# Variants of a nanobody against an AA1-like domain-containing protein

The target was an AA1-like domain-containing protein from Pleosporineae, possibly a single domain of it.

Target sequence: MKFLAAATLFGFAAAAVETVTISNFGYVGVNGYPQISFQLSVDGVSCAADHFTADSLGNKCDNPEWTFDIFEAQGRKIRLHHTVDGVTHTGDFLIRLNGPIPTVLDQIGTSTADLDKITS

Starting nanobody, numbered sequentially along the chain: QWQLVESGGGLVQAGGSLRLSCTASGFSSGPEVMGWYRQTAGNEREWVALILLDLTAFYADSVKGRFTISRDNAKNTVYLQMNSLKPEDTAVYYCTARVKDSKGIFKKYWGQGTPVTVSS

Computed backbone of the complex, before any changes:
Amino acid sequence: MKFLAAATLFGFAAAAVETVTISNFGYVGVNGYPQISFQLSVDGVSCAADHFTADSLGNKCDNPEWTFDIFEAQGRKIRLHHTVDGVTHTGDFLIRLNGPIPTVLDQIGTSTADLDKITS
Amino acid sequence: QWQLVESGGGLVQAGGSLRLSCTASGFSSGPEVMGWYRQTAGNEREWVALILLDLTAFYADSVKGRFTISRDNAKNTVYLQMNSLKPEDTAVYYCTARVKDSKGIFKKYWGQGTPVTVSS
């Protein structure tokens, strides 16, 4: 019976997909450079970047377990990384933006995805 | 503690003028964006005007040519000069600001609103 318990532990590990919501995403392009910030649904984690271009990789959040990549000039395409014990899970987010002018934009609704890819 | 303090609203006859002001204080940095929205009963807030830190100004089509936004960065104060007022300009006018906190995270702030009534 003790060796059968190891097989059930694999089932528990397979059910541990982390789902994250990006909210309160804001974009401001003042003085010719972009600025973004947003919040994660996990423990109040906040993320920001400025002076980025498209393909800005390895941006840090305020919790060192979390980093993100930017694949679009206004930050609408985000890849989020969560690293725990040397294992990194990732997910891709499309941010819907609207605003009165192209240099001041706010998120419409929220963006939710599973971190279902392993990259380490 | 932050504040956005609005003034200058009131009752005015159609064709008249009002000047609104809003002073930002208690923020960790000067606002990147300041501006005005307005709201009528039963409707969502609508954009009126925004002004960036470099003094570039933008207006909703319904107010272009009649309203002028300006800001004094030394005082962190935004002004809205409203000329040739129409009854349809009747609304509660809200000051807004976008400010980066000490971590570089954008936060959006609203004043309490100042009522403007334009009688026919």

All structures and binding effects described here were predicted, and none was measured.

## F58H/K108D

It seemed from the prediction that F58H/K108D left affinity for the target much higher. In CDR2, histidine rested against target I101, as phenylalanine had. In CDR3, K108D replaced a salt bridge to target D106 with a nearby like charge, normally a liability. These local contacts did not explain the gain, although new ones elsewhere may have helped: binder D54 reached target V30, and binder F106 reached target G26 and Y27. Neither mutation could be credited alone, and both passed into the new incumbent.

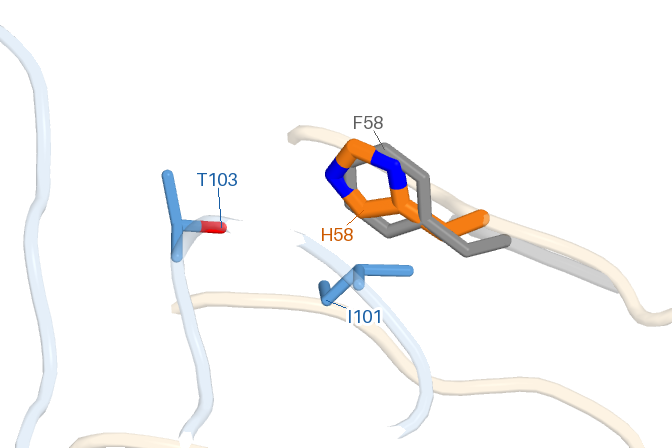
F58H beside target I101 and T103, with the old side chain gray, the new one orange and target residues blue. Only one of the repeated predictions is pictured each time, with dashes for its possible hydrogen bonds; the text counts only contacts that most of the models share.

## L50N/R98G

Built from the incumbent, the L50N/R98G variant was predicted to be by far the weaker binder. L50 in CDR2 had nestled against target P100, I101 and V104, while R98 in CDR3 had formed a salt bridge with target D106. The variant could not be placed reliably on the target and was set aside. A polar amide facing a hydrophobic patch, the missing charge, or both could have been responsible.

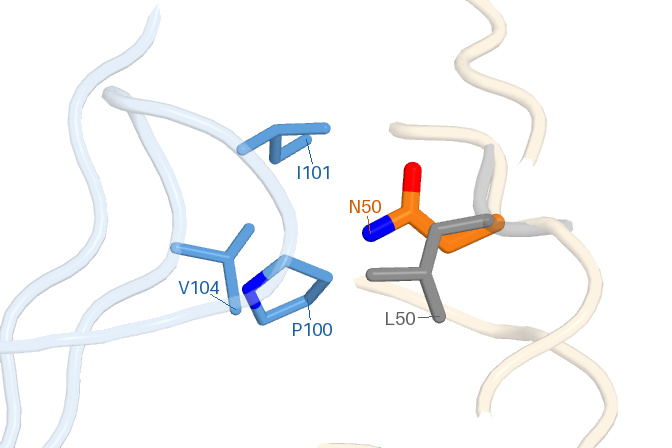
L50N, laid onto the earlier design's pose, with target P100, I101 and V104.

## L55R/F106I

Modelled binding deteriorated after L55R/F106I, and the incumbent stood. CDR2 position 55 made no lasting target contact with either side chain. In CDR3, isoleucine kept the phenylalanine's contacts with target G26, Y27, V28, Q35 and I36, and its backbone hydrogen bond to S37. Around it, binder R98 gained contacts with target Y27 and V28, but binder V33, L50 and I105 parted from target V28, V104 and S46, respectively. The smaller side chain may have reseated the nanobody, though an effect of L55R could not be excluded.

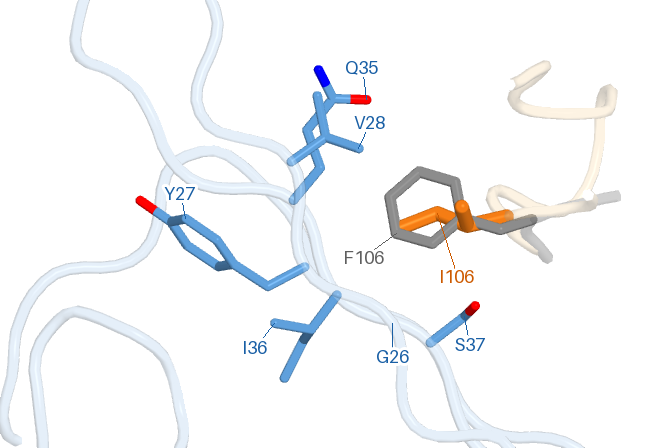
F106I among target G26, Y27, V28, Q35, I36 and S37.

## D54K/H58Q

D54K/H58Q left the predicted hold on the target much looser than the incumbent's. Both mutations lay in CDR2. Aspartate had leaned on target V30, whereas lysine only grazed target N31. Glutamine preserved the histidine's contact with target I101, and binder I105 gained one with target A48. Either the charge reversal or the loss of the ring could have been costly, and neither mutation was kept.

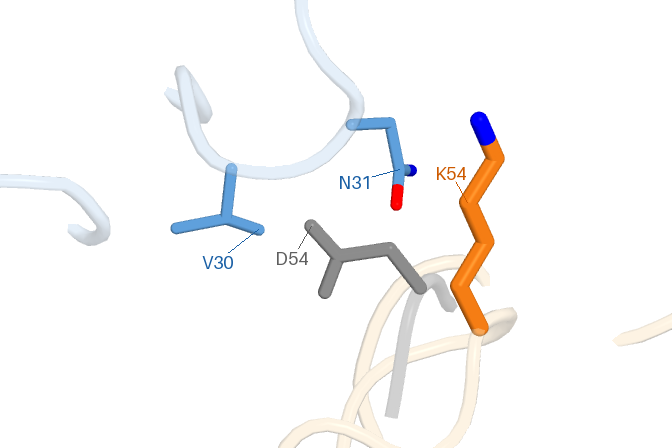
D54K beside target V30 and N31.

## R98Q

R98Q, within CDR3, strongly disfavored binding in the model and was dropped. The salt bridge to target D106 disappeared, leaving glutamine in only glancing contact with target V28, V104 and D106. Binder D54 and I105 also lost touch with target V30 and C47, respectively. Glutamine is polar but shorter and uncharged, so this single mutation suggested that the site depended on arginine's reach and charge.

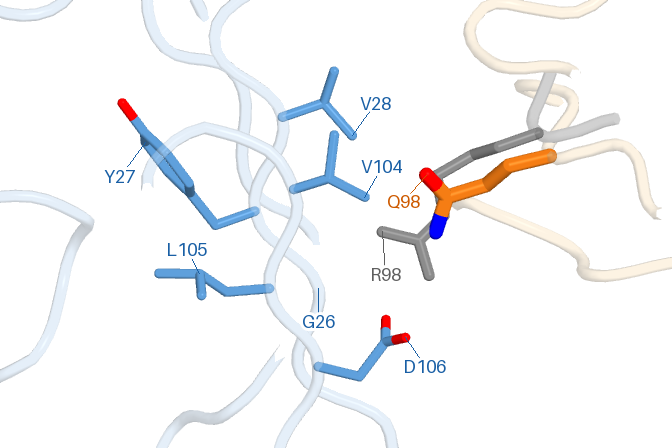
R98Q with nearby target residues, including V28, V104 and D106.

## F106V

The F106V variant's predicted affinity probably sank far below that of the incumbent, which remained in place. The CDR3 phenylalanine had spanned two target strands, from G26, Y27 and V28 across to Q35 and I36. With valine, no dependable bound arrangement emerged. Its short, branched side chain was presumably too small to cover that surface.

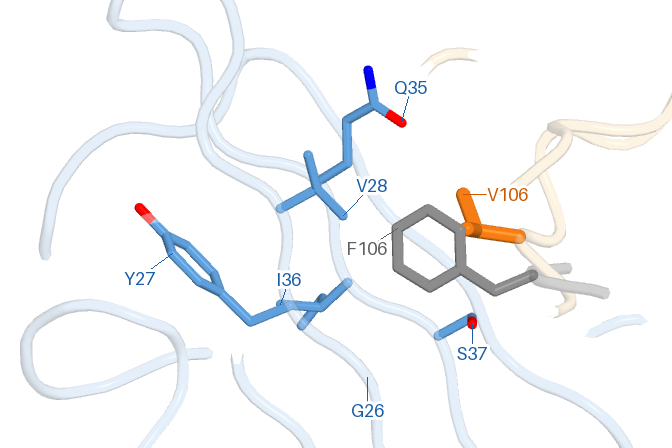
F106V with target G26, Y27, V28, Q35, I36 and S37.

## K100N

It appeared that K100N left computed affinity lower, and it was not carried forward. The CDR3 lysine had lain along target Q35, hydrogen-bonded to it and formed a salt bridge with target D50. Asparagine retained only the hydrogen bond, which suggested that the long aliphatic stem, the terminal charge or both had contributed.

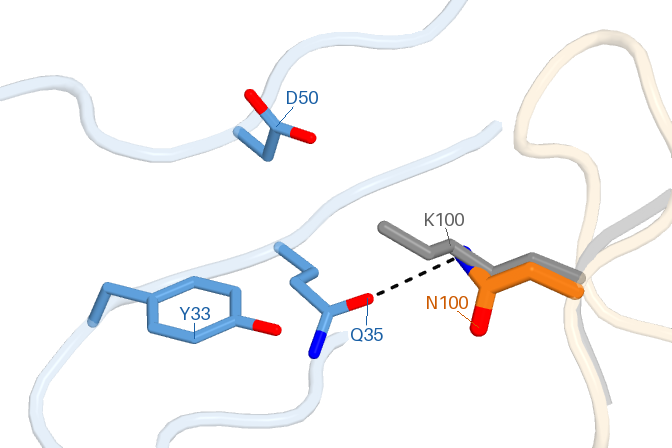
K100N near target Y33, Q35 and D50.

## G104A

Derived from the incumbent, the G104A variant was predicted to be neither stronger nor weaker. This CDR3 glycine had merely skimmed target I36, S37 and A48, and alanine still brushed the latter two. Binder R98 gained a hydrogen bond to the backbone of target Y27, while binder K100 and I105 lost packing against target Q35 and C47, respectively. There seemed to be room for a methyl group but little reward for it, and glycine stayed.

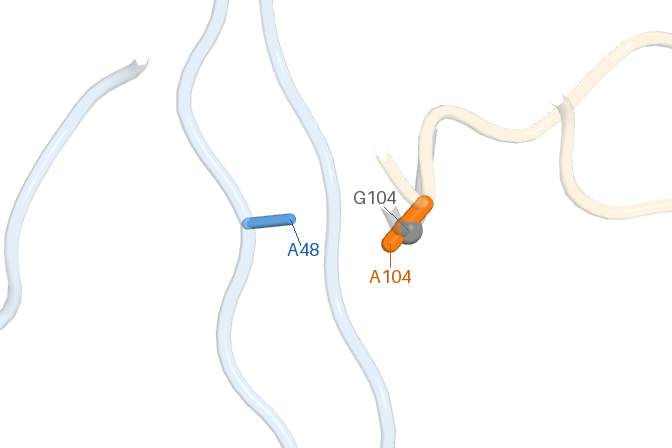
G104A beside target A48.

## E32Q/I105S

Predicted binding remained comparable after E32Q/I105S, so the incumbent was unchanged. In CDR1, glutamine kept the glutamate's hydrogen bond to target Q35 and added packing there, as binder K100 lost its own. In CDR3, isoleucine had rested on target S37, S46 and C47, whereas serine made only faint contact with S37, S46 and A48. Binder D54 gained a hydrogen bond to the backbone of target N31. Both mutations may have been harmless, or a gain may have offset a loss.

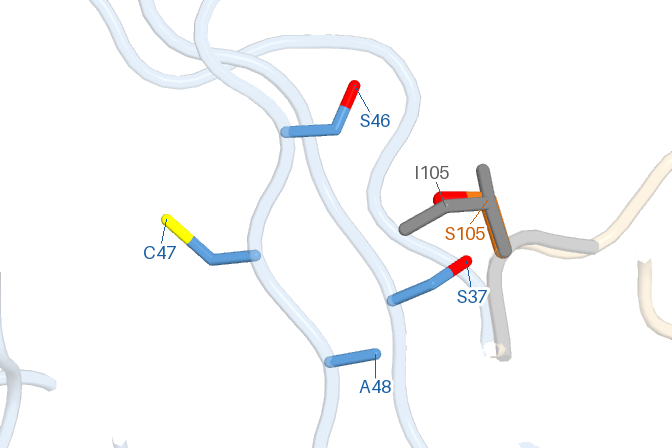
I105S with target S37, S46, C47 and A48.

## K100R/F106I

The CDR3 pair K100R/F106I loosened the modelled grip on the target and was not retained. Arginine kept the salt bridge to target D50 but not the hydrogen bond to target Q35. Isoleucine also lost contact with Q35, as did the hydrogen-bonding binder E32. As with L55R/F106I, binder R98 gained contacts while binder V33 and L50 drew away from target V28 and V104. The recurrence suggested that F106I caused this shift, without establishing its share of the loss.

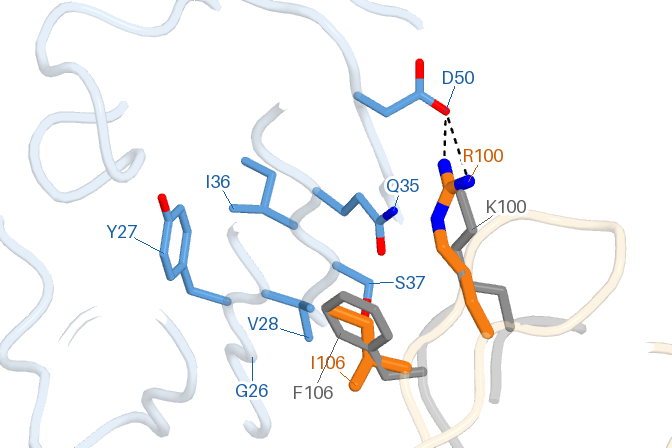
F106I and K100R among target residues including Y27, V28, Q35 and D50.

## R98Y

In the prediction, R98Y within CDR3 weighed heavily against binding, and arginine stayed. Arginine had paired with target D106, but the tyrosine variant yielded no trustworthy complex to inspect. Together with R98Q, this implied that neither bulk nor a neutral hydrogen-bonding group could replace the positive charge.

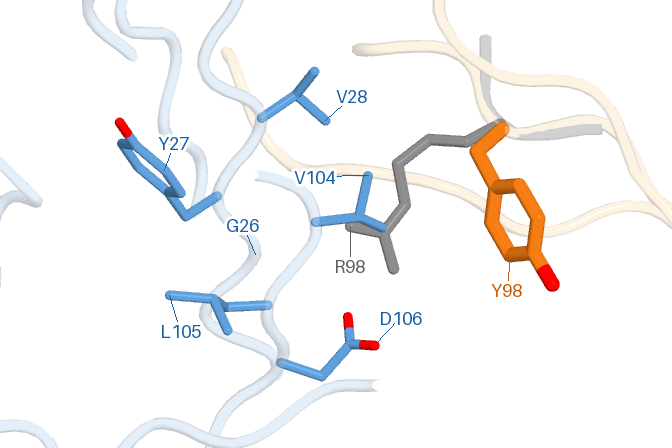
R98Y, laid onto the earlier design's pose, near target residues including V28, V104 and D106.

## L53I

The L53I variant's computed affinity probably rose above the incumbent's. Leucine at this CDR2 position had made no consistent target contact, whereas isoleucine settled against target V30. Its neighbor, binder D54, gained a hydrogen bond to the backbone of target N31. Branching closer to the main chain plausibly brought hydrophobic surface within reach of the valine. The variant became the incumbent, adding L53I to F58H/K108D.

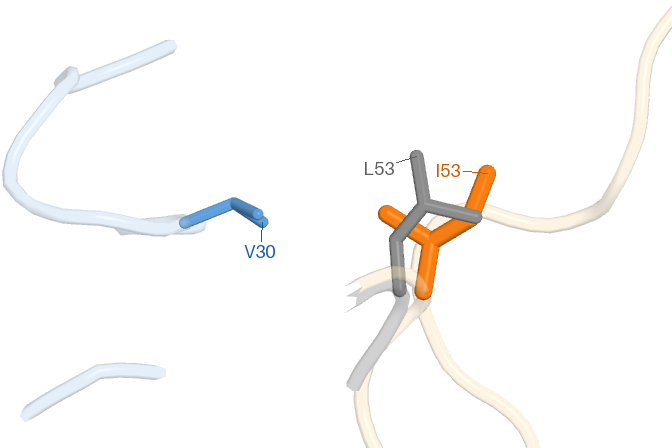
L53I beside target V30.

## D54I

D54I seemed to leave predicted affinity lower than that of the new incumbent, and was discarded. Isoleucine in this CDR2 position touched target V30 and N31, but the aspartate's hydrogen bond to the N31 backbone was gone, and binder I53 lost its contact with V30. Added hydrophobic surface apparently did not repay those losses.

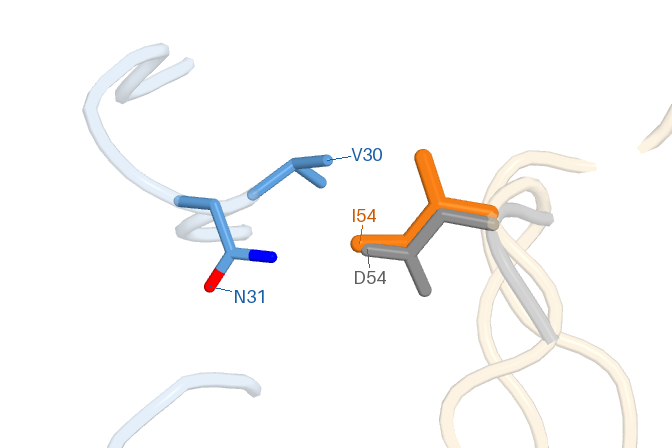
D54I with target V30 and N31.

## L52F/F106I

The L52F/F106I variant, made from the incumbent, was the weaker binder in the model. In CDR2, leucine had touched only target V30, while phenylalanine also reached I101, T103 and V104. In CDR3, isoleucine lost target V28. Binder V33 lost it too, and binder I53 and D54 left target V30 as binder E32 arrived there. The new ring may have displaced its neighbors, or F106I may have masked a benefit. Neither mutation was kept.

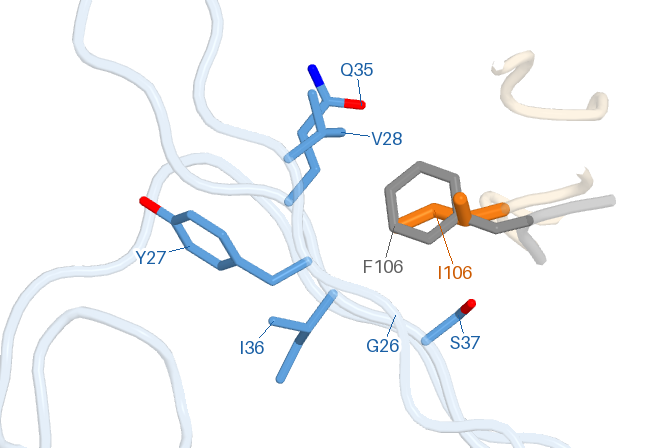
F106I against target G26, Y27, V28, Q35, I36 and S37.

## I105L

Computed binding declined after I105L, and the incumbent held. The CDR3 side chain stayed on target S37 but exchanged target S46 and C47 for F38 and Q39. Since serine had been tolerated here alongside E32Q, lost packing alone was an incomplete explanation. Leucine's differently placed bulk may have fitted less comfortably.

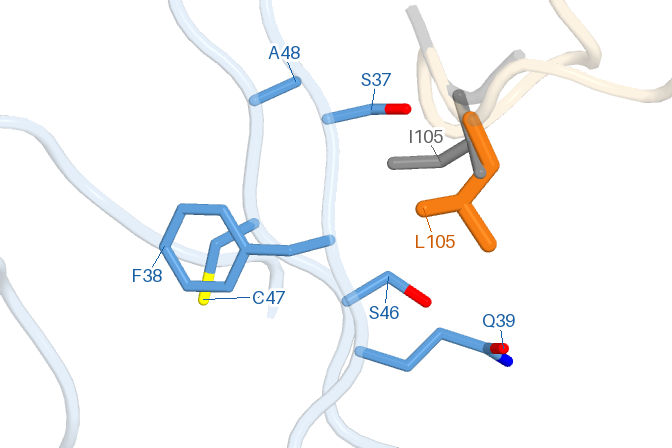
I105L among target S37, F38, Q39, S46, C47 and A48.

## E32D

E32D left the expected hold on the target looser, and glutamate was retained. The CDR1 glutamate had hydrogen-bonded to target Q35, whereas aspartate scarcely reached Q35 or V28. Binder D54 also lost its hydrogen bond to target N31, and binder K100 its salt bridge to target D50. Given the tolerance of glutamine in E32Q/I105S, length appeared to matter more than charge.

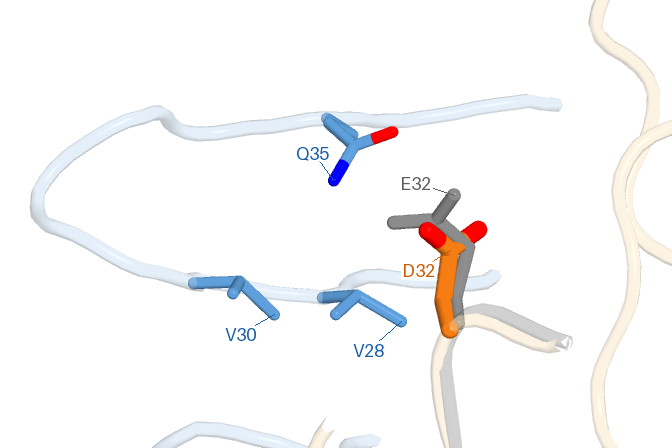
E32D near target V28, V30 and Q35.

## The preferred design and the target's requirements

The best design overall carried L53I/F58H/K108D and was predicted to bind far better than the starting nanobody, through a confidently modelled interface.

Final sequence: QWQLVESGGGLVQAGGSLRLSCTASGFSSGPEVMGWYRQTAGNEREWVALILIDLTAHYADSVKGRFTISRDNAKNTVYLQMNSLKPEDTAVYYCTARVKDSKGIFKDYWGQGTPVTVSS

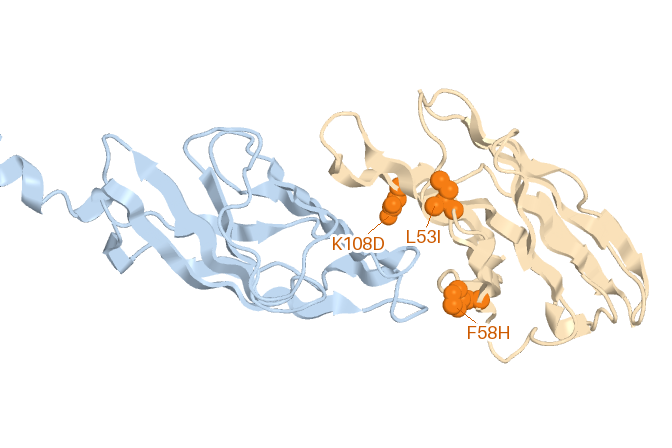
The whole final complex, with the target pale blue, the binder pale orange and side chains that differ from the start as orange spheres.

Above all, the predictions favored two CDR3 anchors: arginine at binder position 98, paired with target D106, and phenylalanine at 106, spread across the target strands bearing V28 and Q35. Around target Q35 and D50 they favored long polar side chains, with lysine at binder position 100 and glutamate, or perhaps glutamine, at 32.

Binder V33, W47, L50 and H58 covered the hydrophobic target residues V28, P100, I101 and V104. Near target V30 and N31, the preferred binder arrangement combined aliphatic L52 and I53 with a hydrogen-bonding D54. Binder H58 and D108 were favored as a pair, for reasons the contacts left unclear.

The predictions argued against neutralizing binder R98, shrinking F106, shortening E32 or K100, making D54 hydrophobic, or placing leucine at 105. Additional contacts did not reliably help when established ones were lost in exchange.